The target was a RimJ/RimL family protein N-acetyltransferase from Lysinibacter cavernae. Its binding site spanned helical residues, a stretch of β-sheet and the adjoining loops, and offered a mixture of charged, polar and aromatic side chains. A 65-residue minibinder met this surface with its first helix, third helix and C-terminus. All structures and binding effects described here were predicted by computation, not measured in a laboratory.

Target sequence: MTEPLHTERLMLRLMRADDLNDIYSYQSDPDACRYLPYEPRSREAVRQNLEVHSKRNTIAEPGDYLRLAIQSRLTSKVLGELYFRLDSTVNRSAEVGWALHPEQHGKGFAAEAASALLDFAFDRVGIHRIFAKLDVRNSASAELCTRLGMRREALFIDDEFAKGEWTSTAIYAVLEREWAARQS

Starting binder sequence: RLDRLRAALRRQLDFAREEARKRGDRRARRELAEIIRAFERSRGNERAYLEARRRFFRFERRYFF

Predicted structure:
Amino acid sequence: MTEPLHTERLMLRLMRADDLNDIYSYQSDPDACRYLPYEPRSREAVRQNLEVHSKRNTIAEPGDYLRLAIQSRLTSKVLGELYFRLDSTVNRSAEVGWALHPEQHGKGFAAEAASALLDFAFDRVGIHRIFAKLDVRNSASAELCTRLGMRREALFIDDEFAKGEWTSTAIYAVLEREWAARQS
Amino acid sequence: RLDRLRAALRRQLDFAREEARKRGDRRARRELAEIIRAFERSRGNERAYLEARRRFFRFERRYFF
């Protein structure tokens, strides 16, 4: 992806080194990381990861990914992030994910950002099926998946041991034809 | 084709291993070594390939994301 995606209030673009302070503010927050597969990050870990992510701009092989900053058009602050990973070229499937700064919840930003990402995936990348994997306790993300028209297709009970406890995974998915039918 | 898929995953594993080495992260390097061993046993075995890939994608989300 070489051009940003634009929405009413947001610009979605590749992460860059200048995003460090904004991204660190939520990746270091225990509440923001509660349902993520990692512990709150140190500033150095965020910096090292940004160096890797900022160079990932190609989607050609399974495992290729984009990490996108969700940037406010009004304030220029990075409010959170999107994740897109090509899962299968043969089946044309991809995984998506998102995270917002806790103070940015409840304003429709995640839905606005995720909708634009799904449009990009279906229209520009040519994806047939998009799925999201989330901790079953993450009710906010589950509600977002439902608002996006994604079906819960699987529940794996105690399928991961993470951060000192057994956790369960839900999988939500949507097909290109289902997305097209919604006319959003 | 399995061979092309394994080649792509090999490149991704090699990149991650080198990054963990640069960071001096011994725990990450040991975990990657285990995933790489599982990957090497996946020659001619699509199910084993998918399992190694699943382990690697999970590792990437924990370590890099």
């Amino acid at each position: 992806m070489t051009e940003p995606l634009h929405t009413e209030r947001l610009m979605l673009r590749l992460m860059r080194a200048d995003d460090l302070n904004d991204i660190y503010s939520y990746q270091s927050d225990p509440d923001a990381c509660r349902y993520l597969p990692y512990e709150p990050r140190s500033r150095e870990a965020v910096r090292q990861n940004l160096e890797v992510h900022s160079k990932r701009n190609t989607i050609a092989e399974p495992g290729d990914y984009l990490r996108l900053a969700i940037q406010s058009r009004l304030t220029s602050k990075v409010l959170g992030e999107l994740y897109f990973r090509l899962d299968s070229t043969v089946n044309r499937s991809a995984e998506v994910g998102w995270a917002l700064h806790p103070e940015q919840h409840g304003k429709g930003f995640a839905a606005e950002a995720a909708s634009a990402l799904l449009d990009f995936a279906f229209d520009r990348v040519g994806i047939h099926r998009i799925f999201a994997k989330l901790d079953v306790r993450n009710s906010a993300s589950a509600e977002l998946c439902t608002r996006l028209g994604m079906r819960r297709e699987a529940l794996f009970i105690d399928d991961e041991f993470a951060k000192g406890e057994w956790t369960s995974t839900a999988i939500y998915a949507v097909l290109e034809r289902e997305w097209a039918a919604r006319q959003s | 084709r399995l061979d092309r898929l394994r080649a792509a995953l090999r490149r991704q594993l090699d990149f991650a291993r080198e990054e963990a080495r640069k960071r001096g992260d011994r725990r990450a390097r040991r975990e990657l070594a285990e995933i790489i061993r599982a990957f090497e046993r996946s020659r001619g075995n699509e199910r084993a390939y998918l399992e190694a890939r699943r382990r690697f994608f999970r590792f990437e989300r924990r370590y890099f994301f």

Each design was compared with its parent, the best binder up to that point. The first carried A8I, at a helix 1 position where the binder's alanine lay against target Glu61. Tighter binding was computed, and this design became the parent. Isoleucine touched the same glutamate, probably covering more of its aliphatic stem, although binder Leu5 eased away from target Pro62.

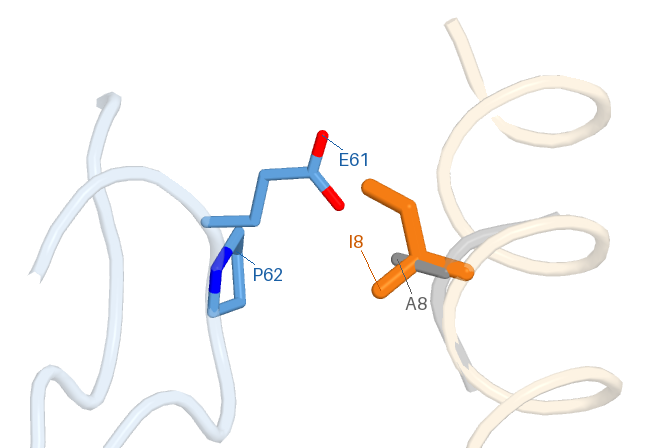
The A8I site beside target Glu61 and Pro62, with the old side chain in gray, the new one in orange and target residues in blue. In every panel, a dashed line is a polar contact in that particular model; only those that persist from model to model count as bonds in the text.

R11D reversed the charge of a helix 1 arginine that formed a salt bridge with target Glu61. On introducing it, we saw about the same predicted binding, and the parent was retained. Aspartate made no steady target contact. The bridge was apparently dispensable, perhaps because binder Arg4 also paired with Glu61.

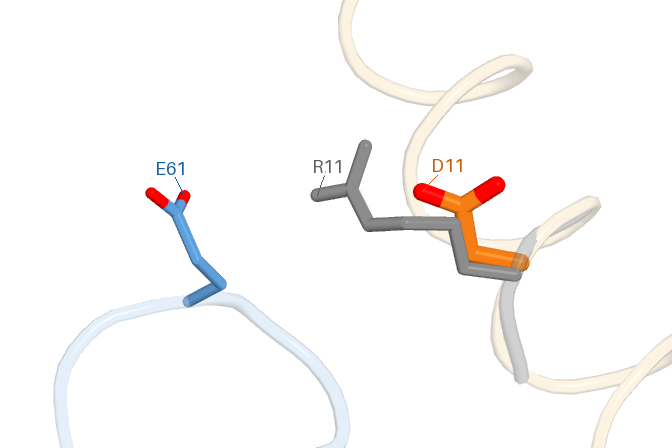
The R11D site with target Glu61.

E19V replaced a helix 1 glutamate that rested on target Val52. Against the target, this form was predicted to perform worse than the parent. The binder shifted, bringing Val19 onto target Gln48 and breaking helix 1 contacts with target Glu61 and Pro62. New contacts formed elsewhere but evidently did not make up the loss.

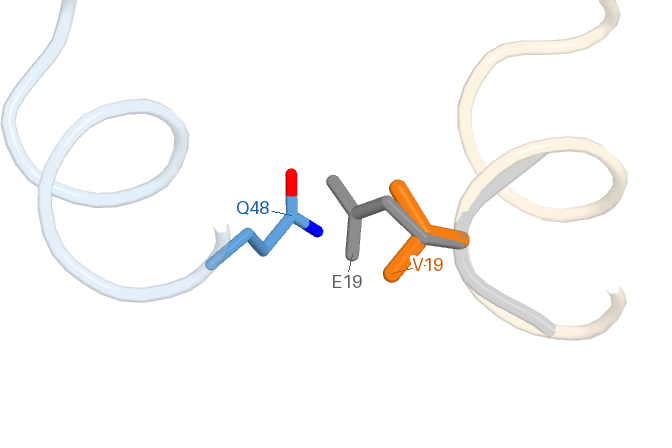
E19V near target Gln48, with the old binder laid onto the new pose.

R23N shortened a helix 1 arginine that lay along target Gln48 and hydrogen-bonded to its backbone and to target Asn49. Predicted affinity fell sharply. Asparagine still touched Gln48 but made neither hydrogen bond, and the binder's C-terminal backbone lost bonds to target Asn49 and Gln27. Polarity without arginine's reach was probably insufficient.

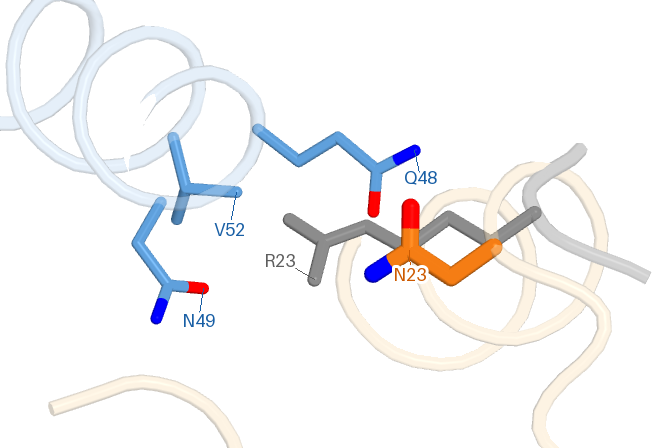
The R23N site with target Gln48, Asn49 and Val52.

I8M exchanged the isoleucine lying on target Glu61 for a longer, unbranched residue. With this mutation, binding was expected to weaken greatly. Methionine reached both Glu61 and Pro62 of the target, while the binder's terminal backbone lost a hydrogen bond to target Arg41. These contacts did not readily explain so large a drop.

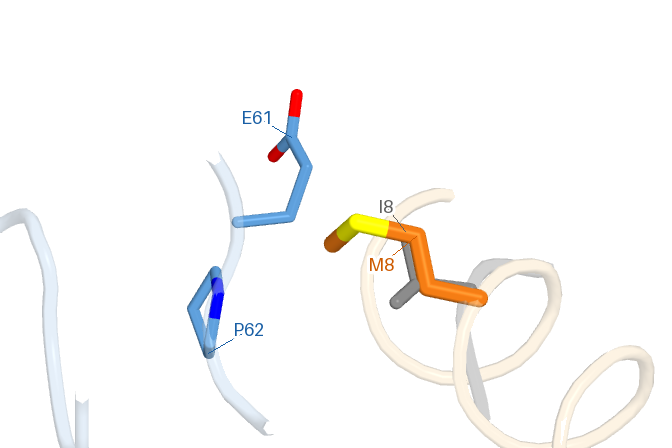
The I8M site with target Glu61 and Pro62.

R11Y+R53F replaced two binder arginines with aromatic residues. Arg11 had paired with target Glu61, while Arg53, in helix 3, had bound both the carboxylate and the backbone of target Asp87. According to the structural model, the pair greatly decreased binding, and no reliable bound arrangement emerged. The earlier tolerance of R11D cast suspicion on position 53, but this design could not separate the two mutations.

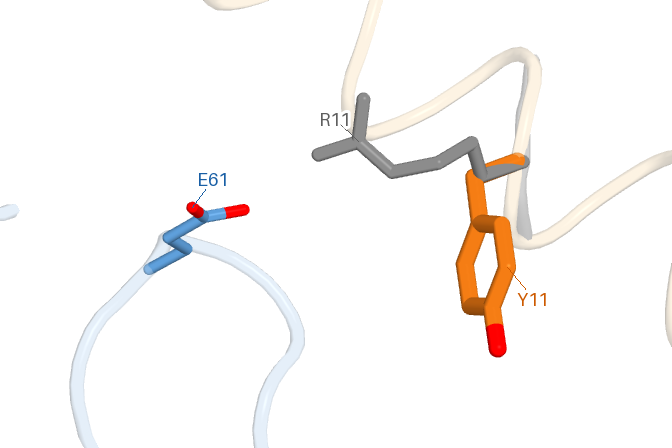
R11Y near target Glu61, with the variant laid onto the earlier design's pose.

L5Q put a polar amide in place of a helix 1 leucine that only grazed target Pro62. The computed result was weaker binding. Glutamine brushed target Val90 instead, and the binder's terminal backbone lost its bond to target Arg41. Such marginal contacts at position 5 left the cause unclear.

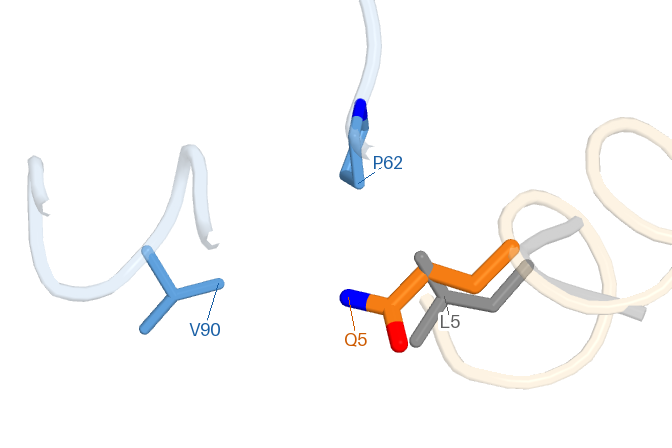
The L5Q site with target Pro62 and Val90.

R23L+R62E altered the binder arginine bonded to target Gln48 and Asn49, together with a helix 3 arginine that touched target Pro37 and bonded through its backbone to target Arg41. When we introduced both, the model showed looser binding. Glu62 preserved both contacts at its position, whereas Leu23 touched Gln48 without hydrogen bonding. That loss echoed R23N and was a plausible cause, though the charge reversal might also have contributed.

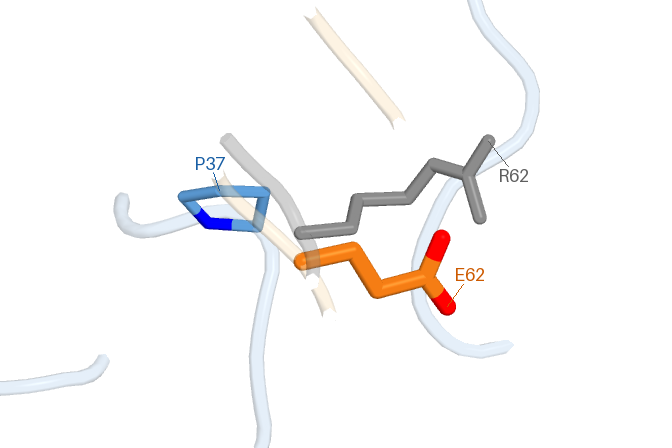
The R62E site with target Pro37.

F64P changed a residue at the end of helix 3 whose ring lay on target Val52 and whose backbone bonded to target Asn49 and His53. This form fared far worse than the parent in the prediction, and the binder could not be placed with confidence. Proline lacks both the aromatic ring and a backbone NH, so it may have disturbed packing and the helix end together.

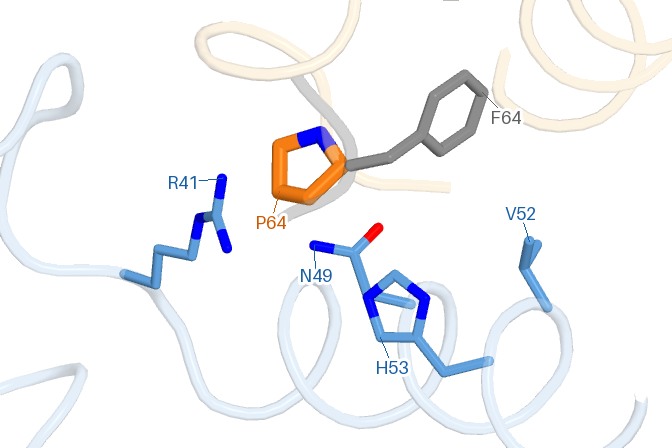
F64P among target Arg41, Asn49, Val52 and His53, with the variant laid onto the earlier design's pose.

Y63Q replaced the neighbouring helix 3 tyrosine, which made only glancing contact with target Arg41 and Asn49. Computed affinity dropped steeply, and no dependable complex was obtained. The sparse contacts did not account for this, although the ring might have helped hold the binder's C-terminus in shape.

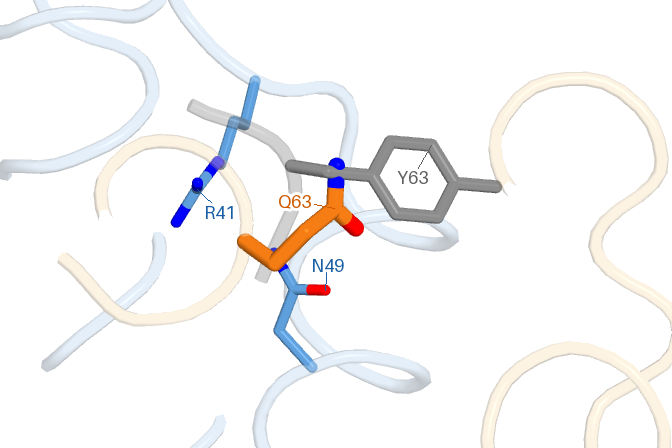
The Y63Q site with target Arg41 and Asn49.

R61N shortened a helix 3 arginine that, in the parent, lightly touched target Pro37, Tyr38, Arg41, Tyr83, Glu95 and Lys133. Binding was expected to stay about the same, so the parent was kept. Asparagine remained loosely near the first four but no longer reached Glu95 or Lys133. Arginine's length and charge seemed to add little here.

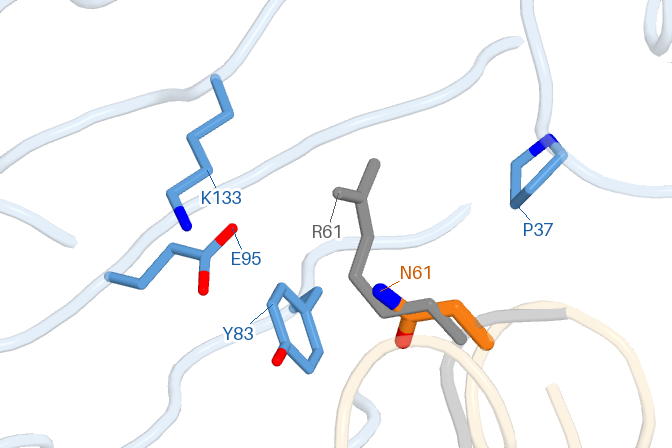
The R61N site with target Pro37, Tyr83, Glu95 and Lys133.

Q12L+F65V changed both ends of the interface. Binder Gln12, in helix 1, had hydrogen-bonded to the backbone of target Pro62. The terminal Phe65 had nestled against target Tyr65, Arg67 and Tyr83, with backbone bonds to target Gln27, Arg41 and Arg67. In the structural model the pair increased binding, and this design became the parent. Leu12 settled on target Gly63, and Val65 kept all the terminal contacts except the bond to Gln27. Binder Phe15 also gained contact with target Lys55 and Arg56. Better nonpolar packing probably outweighed the lost polar bonds, but neither mutation could be credited alone.

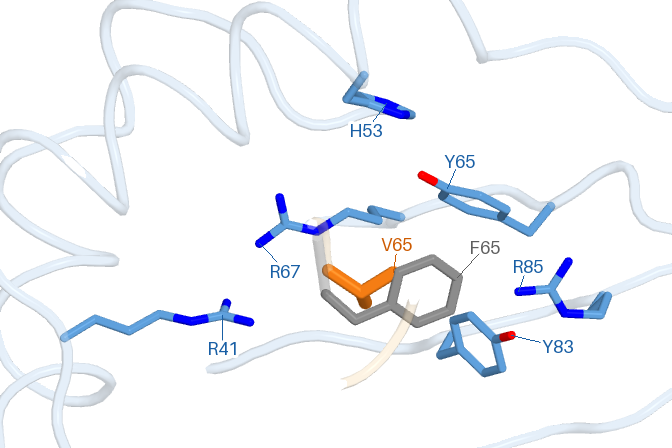
The F65V site with target Arg41, His53, Tyr65, Arg67, Tyr83 and Arg85.

F15A+V65L removed the helix 1 ring that lay across target Val52, Lys55 and Arg56, and enlarged the terminal valine beside target Tyr65, Arg67 and Tyr83. Much weaker binding was computed. Ala15 had no steady target contact, while Leu65 retained valine's partners. Loss of the ring was the more evident explanation, although the leucine could have shared responsibility.

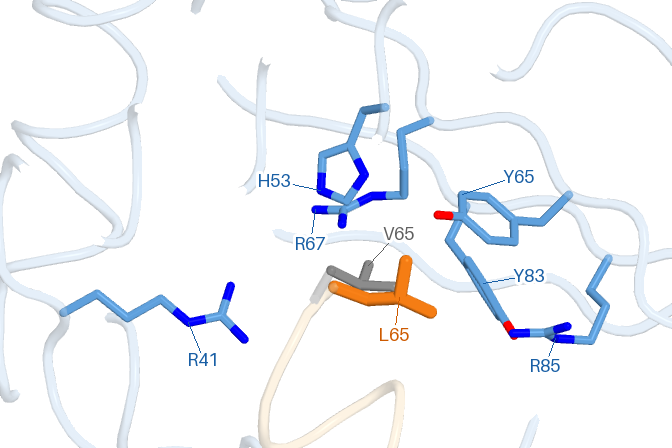
The V65L site with target Arg41, His53, Tyr65, Arg67, Tyr83 and Arg85.

L5A+R53K trimmed the binder leucine at the edge of target Pro62 and substituted lysine for the arginine bound to target Asp87. On introducing them, we saw far looser predicted binding. Neither new residue held a steady target contact, and binder Leu12 and Phe57 came off target Gly63 and Arg85, respectively. Position 53 had more contact to lose, but the two effects were confounded.

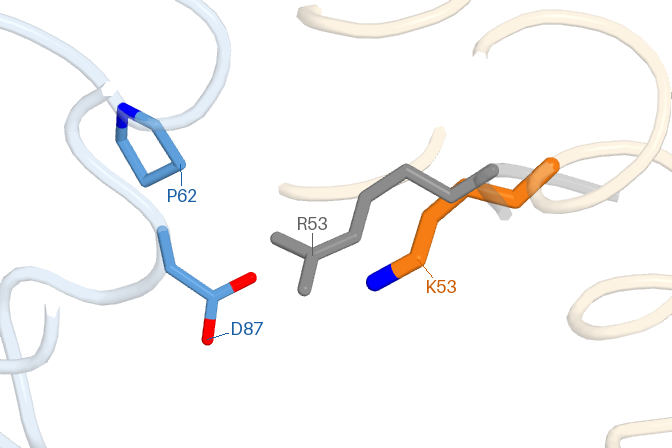
The R53K site with target Pro62 and Asp87.

F64V placed a small branched residue where the binder's phenylalanine lay on target Val52. This form was predicted to perform far worse than the parent, with no trustworthy docked structure. Unlike proline, valine kept the backbone NH, so that group alone was not enough. Both replacements lacked the large ring and favor helices poorly, and either property could have mattered.

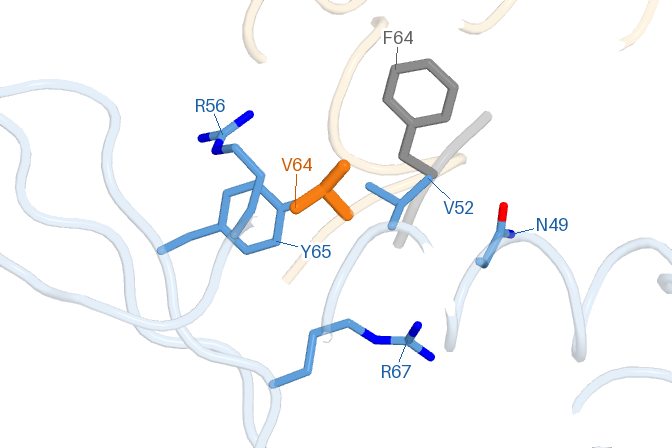
F64V among target Asn49, Val52, Arg56, Tyr65 and Arg67, with the variant laid onto the earlier design's pose.

F57Y+V65L added a hydroxyl to the helix 3 ring lying on target Gly63 and Arg85, and enlarged the valine beside target Tyr65, Arg67 and Tyr83. Predicted affinity declined. Tyr57 gained a hydrogen bond to the Gly63 backbone, but Leu65 and binder Arg61 both lost backbone bonds to target Arg41. The new bond may not have repaid that disturbance, though neither mutation was tested alone.

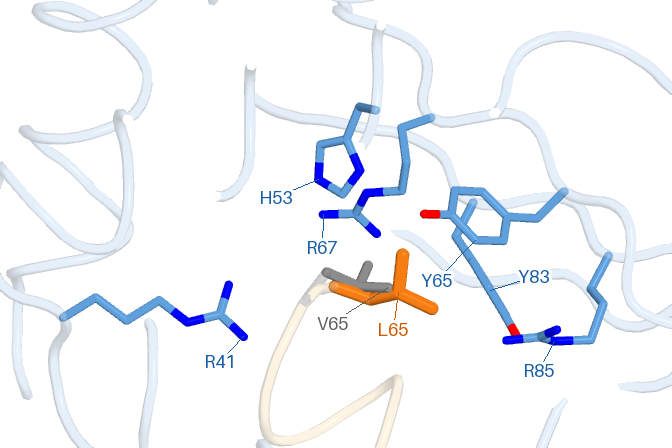
The V65L site with target Arg41, His53, Tyr65, Arg67, Tyr83 and Arg85.

R53K, on its own, kept the positive charge of the binder arginine that engaged the side chain and backbone of target Asp87. Binding was expected to weaken greatly. Lysine made no steady target contact, and binder Arg4, Leu12 and Phe15 each lost a contact. This mutation was thus sufficient for a large predicted loss without L5A. Arginine's branched guanidinium group probably bridged carboxylate and backbone in a way that lysine's single amino group could not.

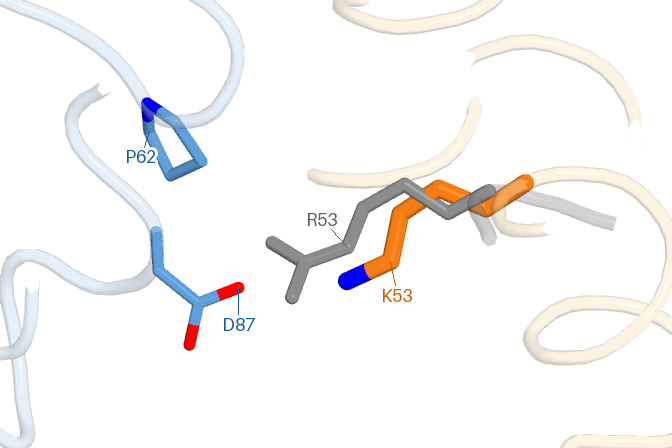
The R53K site with target Pro62 and Asp87.

The best design overall carried A8I+Q12L+F65V. It was predicted to bind far better than the starting binder, with a confidently modelled interface.

Final binder sequence: RLDRLRAILRRLLDFAREEARKRGDRRARRELAEIIRAFERSRGNERAYLEARRRFFRFERRYFV

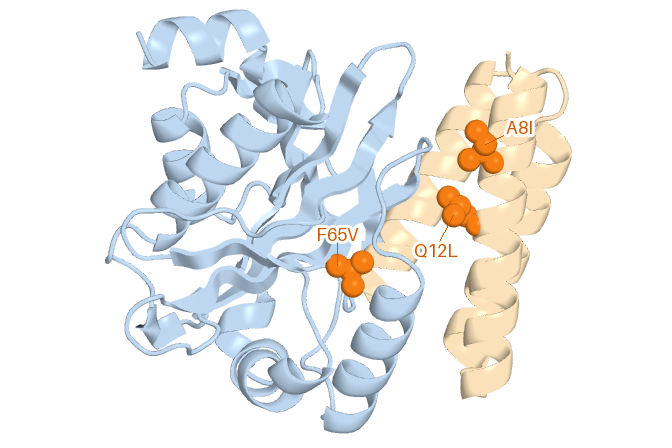
The final complex, with the target in pale blue, the binder in pale orange and side chains that differ from the start as orange spheres.

The predictions for this target favored two long polar anchors on the binder: Arg53 at target Asp87, and Arg23 at target Gln48 and Asn49. They also favored nonpolar packing from helix 1, with Ile8 on target Glu61, Leu12 on target Gly63 and, on evidence from a paired mutation, Phe15 across target Val52, Lys55 and Arg56. At the C-terminus they preferred aromatic Tyr63 and Phe64, followed by a compact Val65, gained together with Leu12, against target Tyr65, Arg67 and Tyr83. Binder positions 11 and 61 each tolerated the loss of arginine.

The changes to avoid, by these predictions, were shortening or replacing either anchor, even with lysine at 53, and removing the C-terminal rings. Gln5, Met8 and Val19 were also disfavored in the binder, as were both combinations containing Leu65. Neither a conserved charge nor an added contact was enough to ensure better predicted binding.